Binder design against a Microbacteriaceae glutaredoxin domain-containing protein

A loop proline, flanked by valine and alanine side chains, marks the middle of the site on this glutaredoxin domain-containing protein from Microbacteriaceae. The end of a helix and the target's C-terminal tail lie alongside it. All structures and binding outcomes described here are computed predictions, not measurements.

Target sequence: MSASTTPAELPGTVLVYGRVDCTDTQRTRALLERLAVPAEFLDVESDAALAREAARLGGGPRVPVVRFPDGTVEVEPSDELVLDRLGLER

The starting design is an 87-residue helical minibinder: NLSSGGGGSGGSLDDKKEAARLFIRFINRTIRTARSKRELRAKLPFNARRYRLIRSRLEAVPDDPEVRRLIRELDRAMRRYERALSQ

Modelled complex:
């Protein structure tokens, strides 16, 4: 039995599930900040539900897990891949 | 020919300009390649927030002719986006 509601308001941000002390998380967040990309950081160490969601989306324990507004998910993406997903490649 | 790598930080202003150039290209391409007005409308909340953030960061830069030009180009691109939604 799925939830009774479908999300009606999809976020207008990039979601970054990660850990504060994770170098790859820090790098991805810094890239998004530098390019003025609206992003929300979801600290998987602060909330077990966020950790479970990140693991479900990413298919495992690795972070960062990045969810783009179009629903695409990337696990531990390179900066180049993030740019490609945002249409910001050179 | 300037020594662009010489110890000074050009990253913050250069980063702002690059973010603007990349976004302008992206918006123009998005308008050109969208399959429907519904697609453009669905992307609007995210793209409008990007525009506002980029514009705000450029506005903070002291008197720079390229920055002024980039702001005009940003505004023009977003007006085209909005016009595409209304046509």
């Amino acid at each position: 039995m799925s939830a009774s509601t479908t999300p009606a308001e999809l976020p207008g941000t990039v979601l970054v599930y990660g850990r504060v002390d994770c170098t790859d998380t820090q790098r991805t967040r810094a890239l998004l900040e530098r390019l003025a990309v609206p992003a929300e950081f979801l600290d998987v160490e602060s909330d077990a539900a966020l950790a479970r969601e990140a693991a479900r989306l990413g298919g495992g324990p690795r972070v960062p897990v990045v969810r783009f507004p179009d629903g695409t998910v990337e696990v531990e993406p390179s900066d180049e891949l993030v740019l490609d997903r945002l249409g910001l490649e050179r | 020919n300037l020594s662009s790598g010489g110890g000074g930080s050009g990253g913050s202003l250069d980063d702002k300009k690059e973010a603007a150039r990349l976004f302008i290209r992206f918006i123009n391409r998005t308008i050109r390649t969208a399959r429907s007005k519904r697609e453009l409308r669905a992307k609007l909340p995210f793209n409008a927030r990007r525009y506002r953030l980029i514009r705000s960061r450029l506005e903070a830069v002291p008197d720079d002719p390229e920055v002024r030009r980039l702001i005009r180009e940003l505004d023009r691109a977003m007006r085209r986006y909005e016009r595409a939604l209304s046509q």

Its helix 1 lays D15, A19 and F26 against target R34, L35 and L86/G87 respectively, while R29 hydrogen-bonds to the backbone of target G87. On helix 2, F46 covers a largely nonpolar patch including target V14, V37, P38 and P69. Binder R49 and R50 rest on target P38, and L53 and I54 on target A36, while R57 forms a salt bridge with target E33. Each mutant is compared with the template, the best design so far. Changes always refer to the binder.

Mutant 1. Predicted effect on affinity, E18I/L22V: strongly detrimental. Both positions are on helix 1, where E18 has no steady target contact and L22 only grazes target L35, L88 and E89. The mutant has no reliable bound pose, so there are no new contacts to compare. Two β-branched side chains a turn apart may strain the helix, or valine may be too short, but the changes cannot be separated. The template stays.

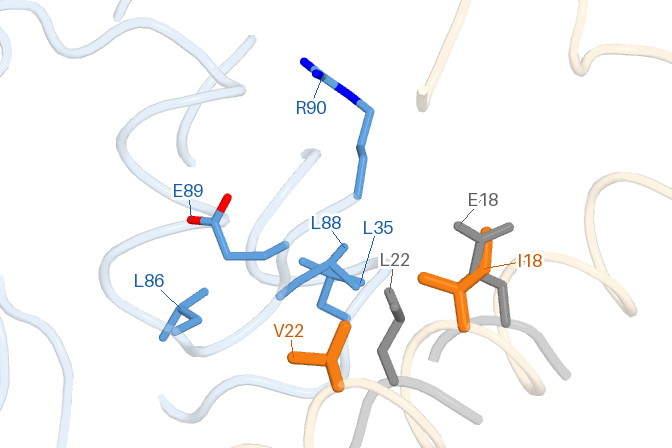
E18I/L22V near target L35, L88 and R90, with old side chains in gray, new ones in orange and target residues in blue. These views use one predicted model apiece and draw its polar contacts as dashes; the text counts only contacts that most of the models share.

Mutant 2. Here G5A/F26K raises predicted binding. Position 5, in the N-terminal loop, makes no steady contact either way. On helix 1, F26 packs against target L86 and G87, whereas lysine only brushes these and L88. Elsewhere, binder R38 gains target T6, binder A42 packs and forms a backbone hydrogen bond with target L10, and F46 loses target L86. The gain may reflect this resettling, but neither change can be credited alone. Both enter the template.

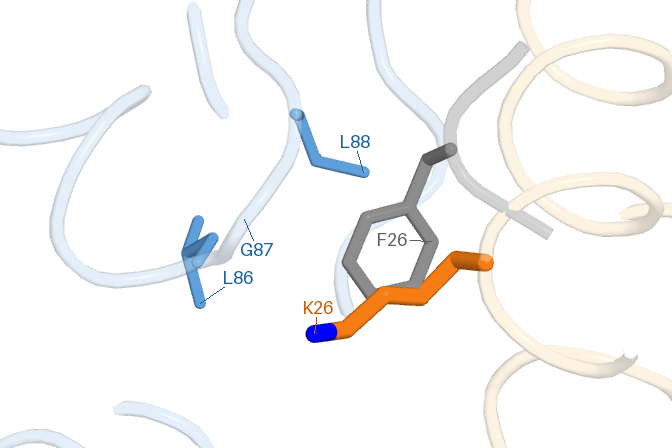
F26K beside target L86, G87 and L88.

Mutant 3. When you put L2N/R57Y into the binder, predicted affinity falls. Loop position 2 stays off the target. Tyrosine at 57, on helix 2, gives up arginine's salt bridge and backbone hydrogen bond with target E33 and its packing on A36. Binder K16 picks up the E33 backbone and A36, but binder G10 loses E33 and binder R38 loses T6. The lost contacts could explain the drop, although L2N may contribute. Neither change is kept.

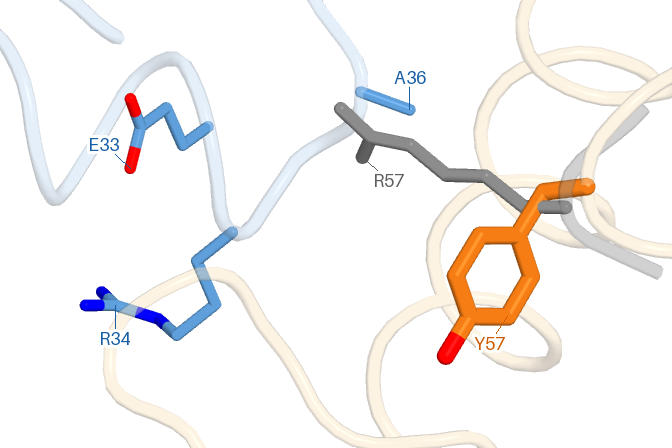
R57Y beside target E33, R34 and A36.

Mutant 4. Predicted effect on affinity, L53I: strongly detrimental. Both isomers pack on target A36 from helix 2, so the local contact does not explain the loss. Farther away, binder G10, R38 and A42 release target E33, T6 and L10, while K26 settles against target L88. One inference is that branching next to the backbone disturbs the helix or its seating. Leucine stays.

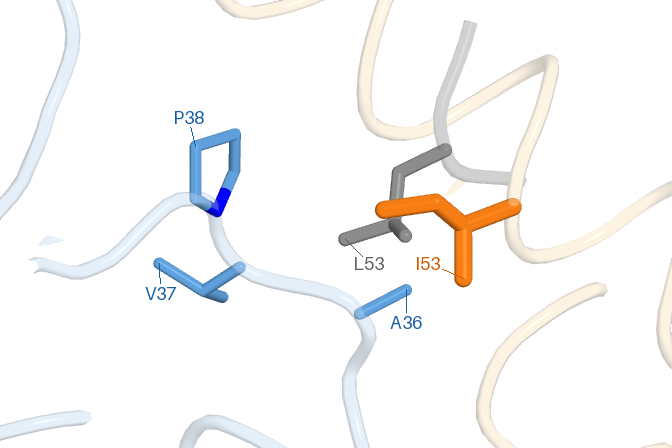
L53I beside target A36, V37 and P38.

Mutant 5. Here A19V/A42L keeps predicted binding steady. Valine on helix 1 packs against target L35 as alanine does. Leucine on helix 2 loses both of A42's contacts with target L10, and binder G10, D15 and R38 lose their target contacts too. These peripheral contacts appear dispensable in this mutant. The template is unchanged.

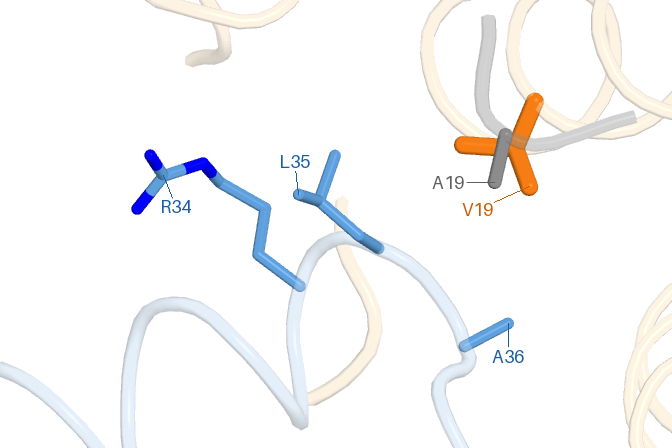
A19V beside target R34, L35 and A36.

Mutant 6. When you put E18R/R29M into the binder, modelled affinity falls. Position 18 has no steady contact before or after. Farther along helix 1, R29 lightly touches target G87, and methionine does not. So small a contact difference explains little, though methionine does remove a positive charge near the target's acidic tail. Both changes are dropped.

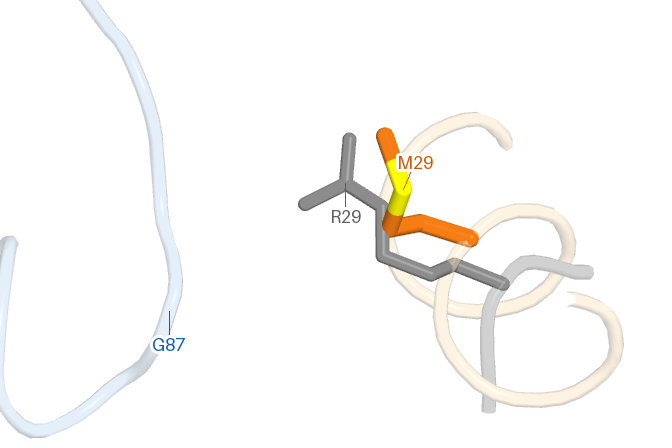
R29M near target G87.

Mutant 7. Predicted effect on affinity, R50H: beneficial. In the template, R50 on helix 2 hydrogen-bonds to the backbone of target L35 and A36 and packs on A36, V37, P38 and L88. Histidine keeps all that packing and the L35 bond. Binder L22 now packs on target L35, and K26 packs on and hydrogen-bonds to target L86, while the T6 and L10 contacts disappear. The compact ring plausibly lets helix 1 sit closer while still satisfying a backbone group. R50H joins the template.

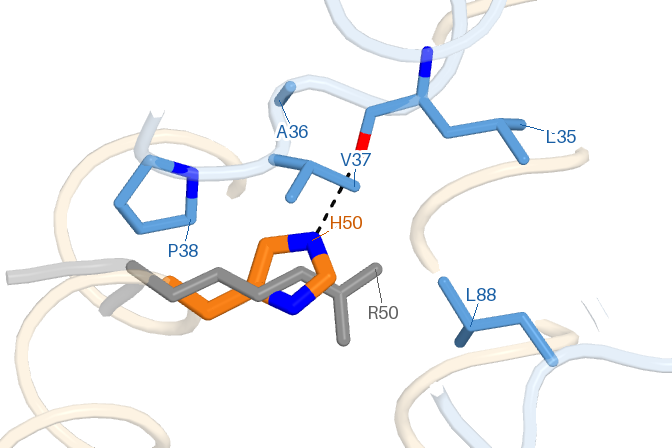
R50H among target L35, A36, V37, P38 and L88.

Mutant 8. Here E18G/F23I leaves predicted binding level. In this template E18 forms a salt bridge with target R90, which glycine removes. Also on helix 1, F23 skims target L88, and isoleucine skims both L35 and L88. Binder I54 gains target A36, while L22 loses L35 and K26 loses L86. The salt bridge seems optional, perhaps because it is exposed to water. The template stays.

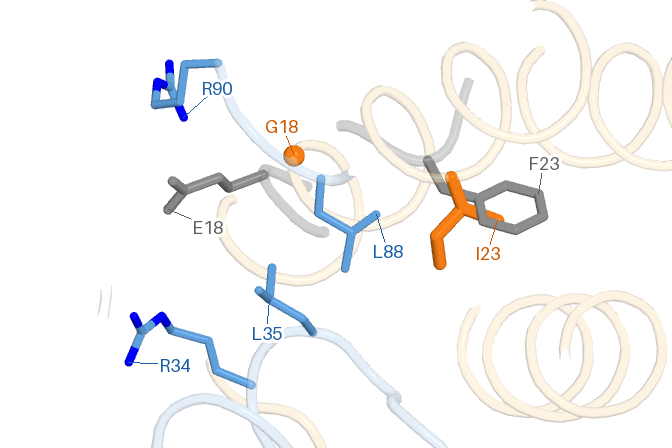
E18G/F23I near target R34, L35, L88 and R90.

Mutant 9. When you put K26F into the binder, predicted affinity holds. Lysine hydrogen-bonds to the backbone of target L86 and packs along L86, G87 and L88. The restored phenylalanine touches only G87, and binder L22 loses target L35. Lysine is therefore not needed alongside H50, which cautions against crediting it alone for mutant 2. The template keeps K26.

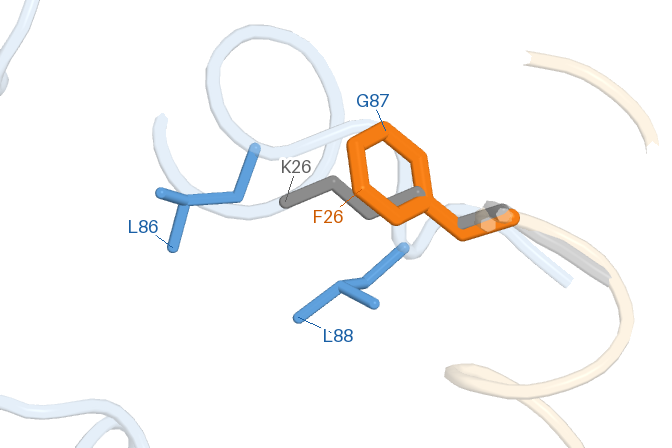
K26F beside target L86, G87 and L88.

Mutant 10. Effect on affinity, A42I/L53A: none expected. On helix 2, isoleucine reaches target L10, which A42 no longer contacts. Alanine at 53 trades leucine's packing on target A36 and P38 for a faint touch on A36, and binder L22 gains target R90. Gains and losses may cancel, or all may be minor. Neither change is adopted.

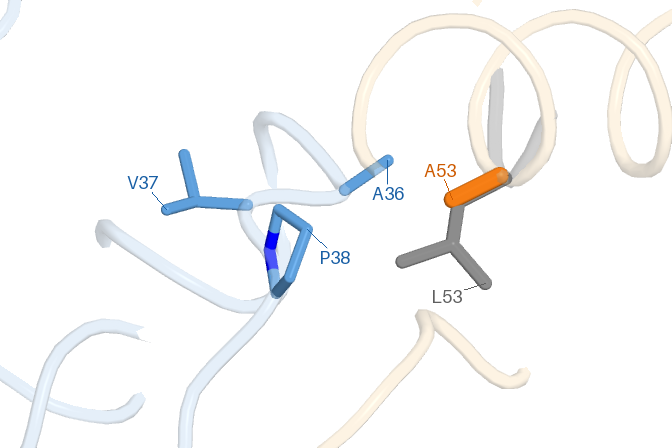
L53A beside target A36, V37 and P38.

Mutant 11. Here R57Y keeps modelled binding steady. Tyrosine loses the salt bridge to target E33, the backbone hydrogen bonds to E33 and R34, and the packing on A36. Binder K16 takes over both backbone contacts and the packing, which may compensate. K16 also steps in for mutant 3, so the drop there may owe something to L2N or to the earlier template. R57 stays.

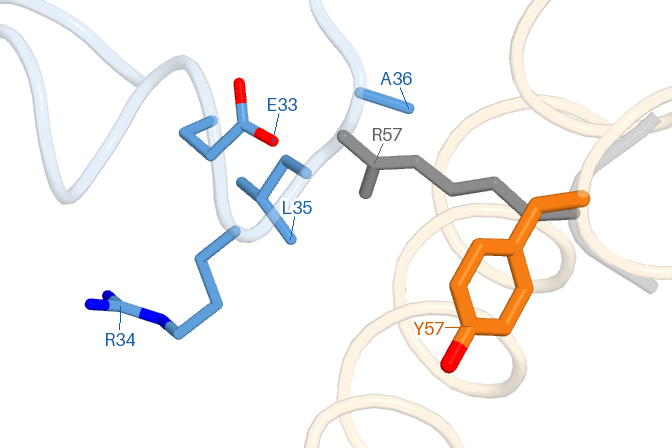
R57Y beside target E33, R34, L35 and A36.

Mutant 12. When you put L53A into the binder, computed affinity holds. As in mutant 10, alanine leaves target P38 and scarcely reaches A36, while binder L22 gains target R90. No help from A42I is needed. Bulk at 53 seems unnecessary on this template, suggesting that the isoleucine penalty concerns shape or context. The template keeps leucine.

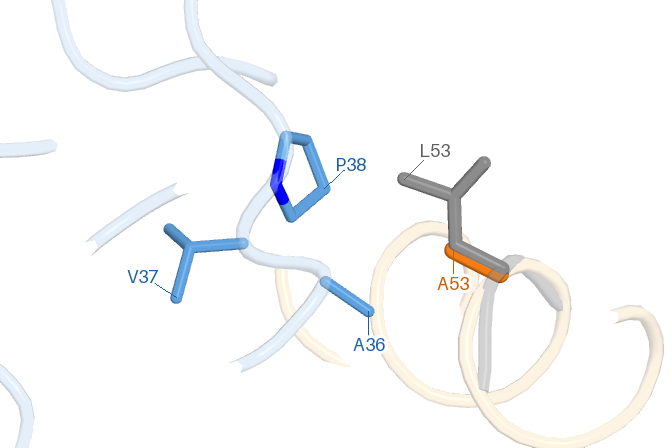
L53A alone, near target A36, V37 and P38.

Mutant 13. Effect on affinity, E18R/L53Q: none expected. Arginine at 18 loses the salt bridge to target R90, which binder L22 now packs against. Glutamine at 53 keeps target P38 and swaps packing on A36 for a hydrogen bond to its backbone, so a polar group can fit here. Tolerance of E18R casts suspicion on R29M in mutant 6, although the templates differ. Neither change is kept.

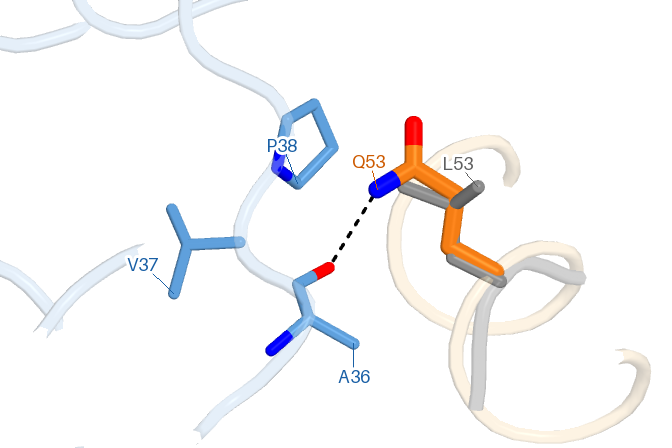
L53Q beside target A36, V37 and P38.

Mutant 14. Here S9G/D15P leaves predicted binding unchanged. Glycine removes the slight contact of loop residue S9 with target E33. Proline packs on target R34 as aspartate does, probably tolerated because position 15 lies near the start of helix 1. Binder E18 gains target L35 and R25 gains target R90, without a net benefit. The template stays.

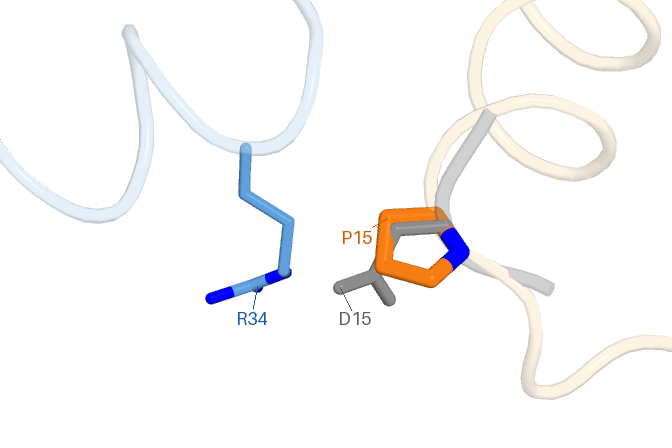
D15P beside target R34.

Mutant 15. When you put R57N/L85I into the binder, predicted affinity holds. The short asparagine loses arginine's polar contacts with target E33 and R34 and just grazes A36. Position 85, on helix 3, is off the interface with either side chain. No replacement contact appears, suggesting that this template depends little on R57. Both changes are set aside.

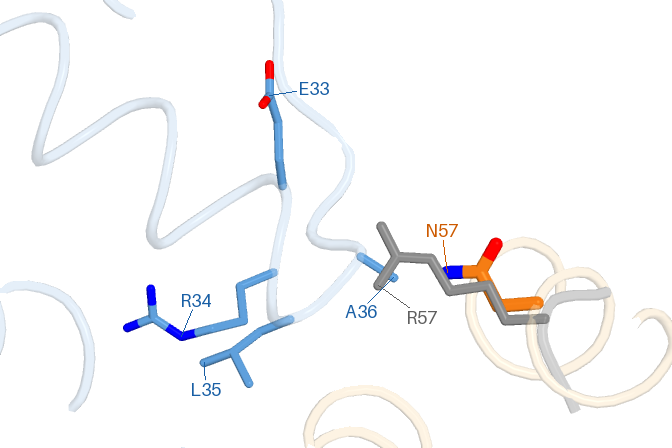
R57N near target E33, R34, L35 and A36.

Mutant 16. Effect on affinity, R57N: none expected. Alone, asparagine again gives up target E33 and R34 and retains only a light touch on A36, while binder L22 gains target R90. L85I is thus unlikely to be masking a penalty in mutant 15. The template keeps R57.

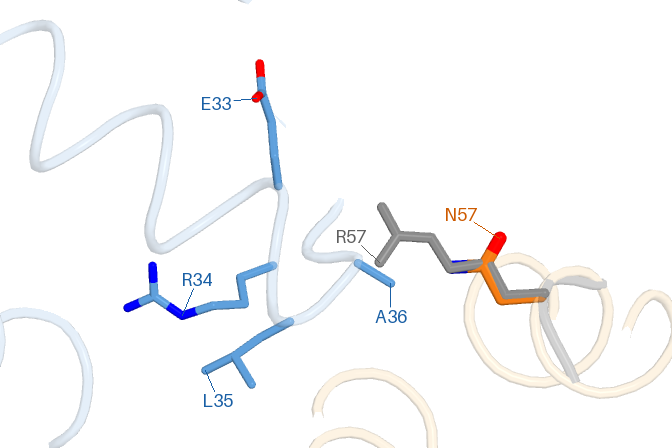
R57N alone, near target E33, R34, L35 and A36.

Mutant 17. Here S9H/A42Y keeps predicted binding level. Histidine in the loop loses serine's glancing contact with target E33. Tyrosine extends from helix 2 to hydrogen-bond with the backbone of target P69, beyond alanine's reach. A bond at the rim may do little more than replace one to water. The template is unchanged.

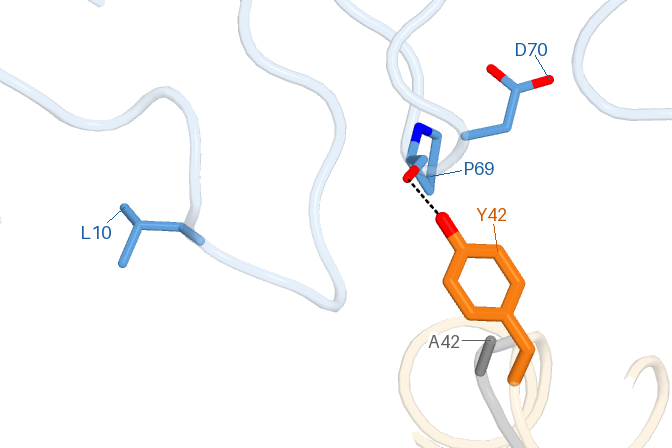
A42Y near target L10, P69 and D70.

Mutant 18. When you put K26Y/L53M into the binder, modelled affinity holds. Tyrosine, like phenylalanine in mutant 9, packs only on target G87 and loses lysine's contacts with L86 and L88. Flexible methionine keeps target A36 and P38 and adds V37. The two effects may offset, though both positions already appear permissive on this template. Neither change is adopted.

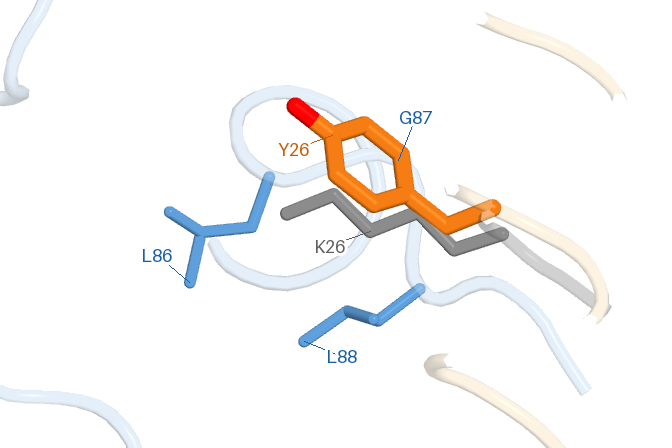
K26Y beside target L86, G87 and L88.

The best design is mutant 7, which carries G5A/F26K/R50H. It has a confidently modelled interface and is predicted to bind far better than the starting design.

Final sequence: NLSSAGGGSGGSLDDKKEAARLFIRKINRTIRTARSKRELRAKLPFNARHYRLIRSRLEAVPDDPEVRRLIRELDRAMRRYERALSQ

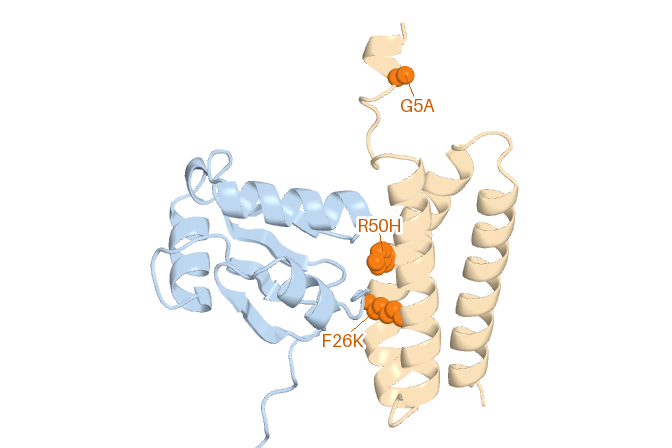
The final complex, with the target in pale blue, the binder in pale orange and side chains that differ from the start as orange spheres.

The predictions favor a binder that covers the target's L35–P38 stretch and reaches its C-terminal tail. The clearest preference is histidine over arginine at binder position 50, where a compact ring packs on target A36, V37, P38 and L88 and hydrogen-bonds to the L35 backbone. Next to it, aromatic F46 covers target T13, V14, V37, P38, P69 and L86, and R49 lies on T13 and P38. Neither is varied, so the case for keeping them rests on contacts alone. On helix 1, the models favor a small nonpolar residue at 19 and leucine at 22 against target L35. They also support keeping R29, which bonds to the target G87 backbone and pairs with E89.

With H50 present, the predictions leave room at the rim. Binder position 26 accepts lysine or an aromatic ring, 53 accepts leucine, alanine, glutamine or methionine, and the salt bridges from 18 and 57 can each be given up. Extra contacts from position 42 bring no predicted gain. The changes to avoid are chiefly L53I and the pair E18I/L22V, both of which put β-branched residues into the interface helices. E18R/R29M and L2N/R57Y also lower predicted binding, although all four setbacks come from templates that still carry R50.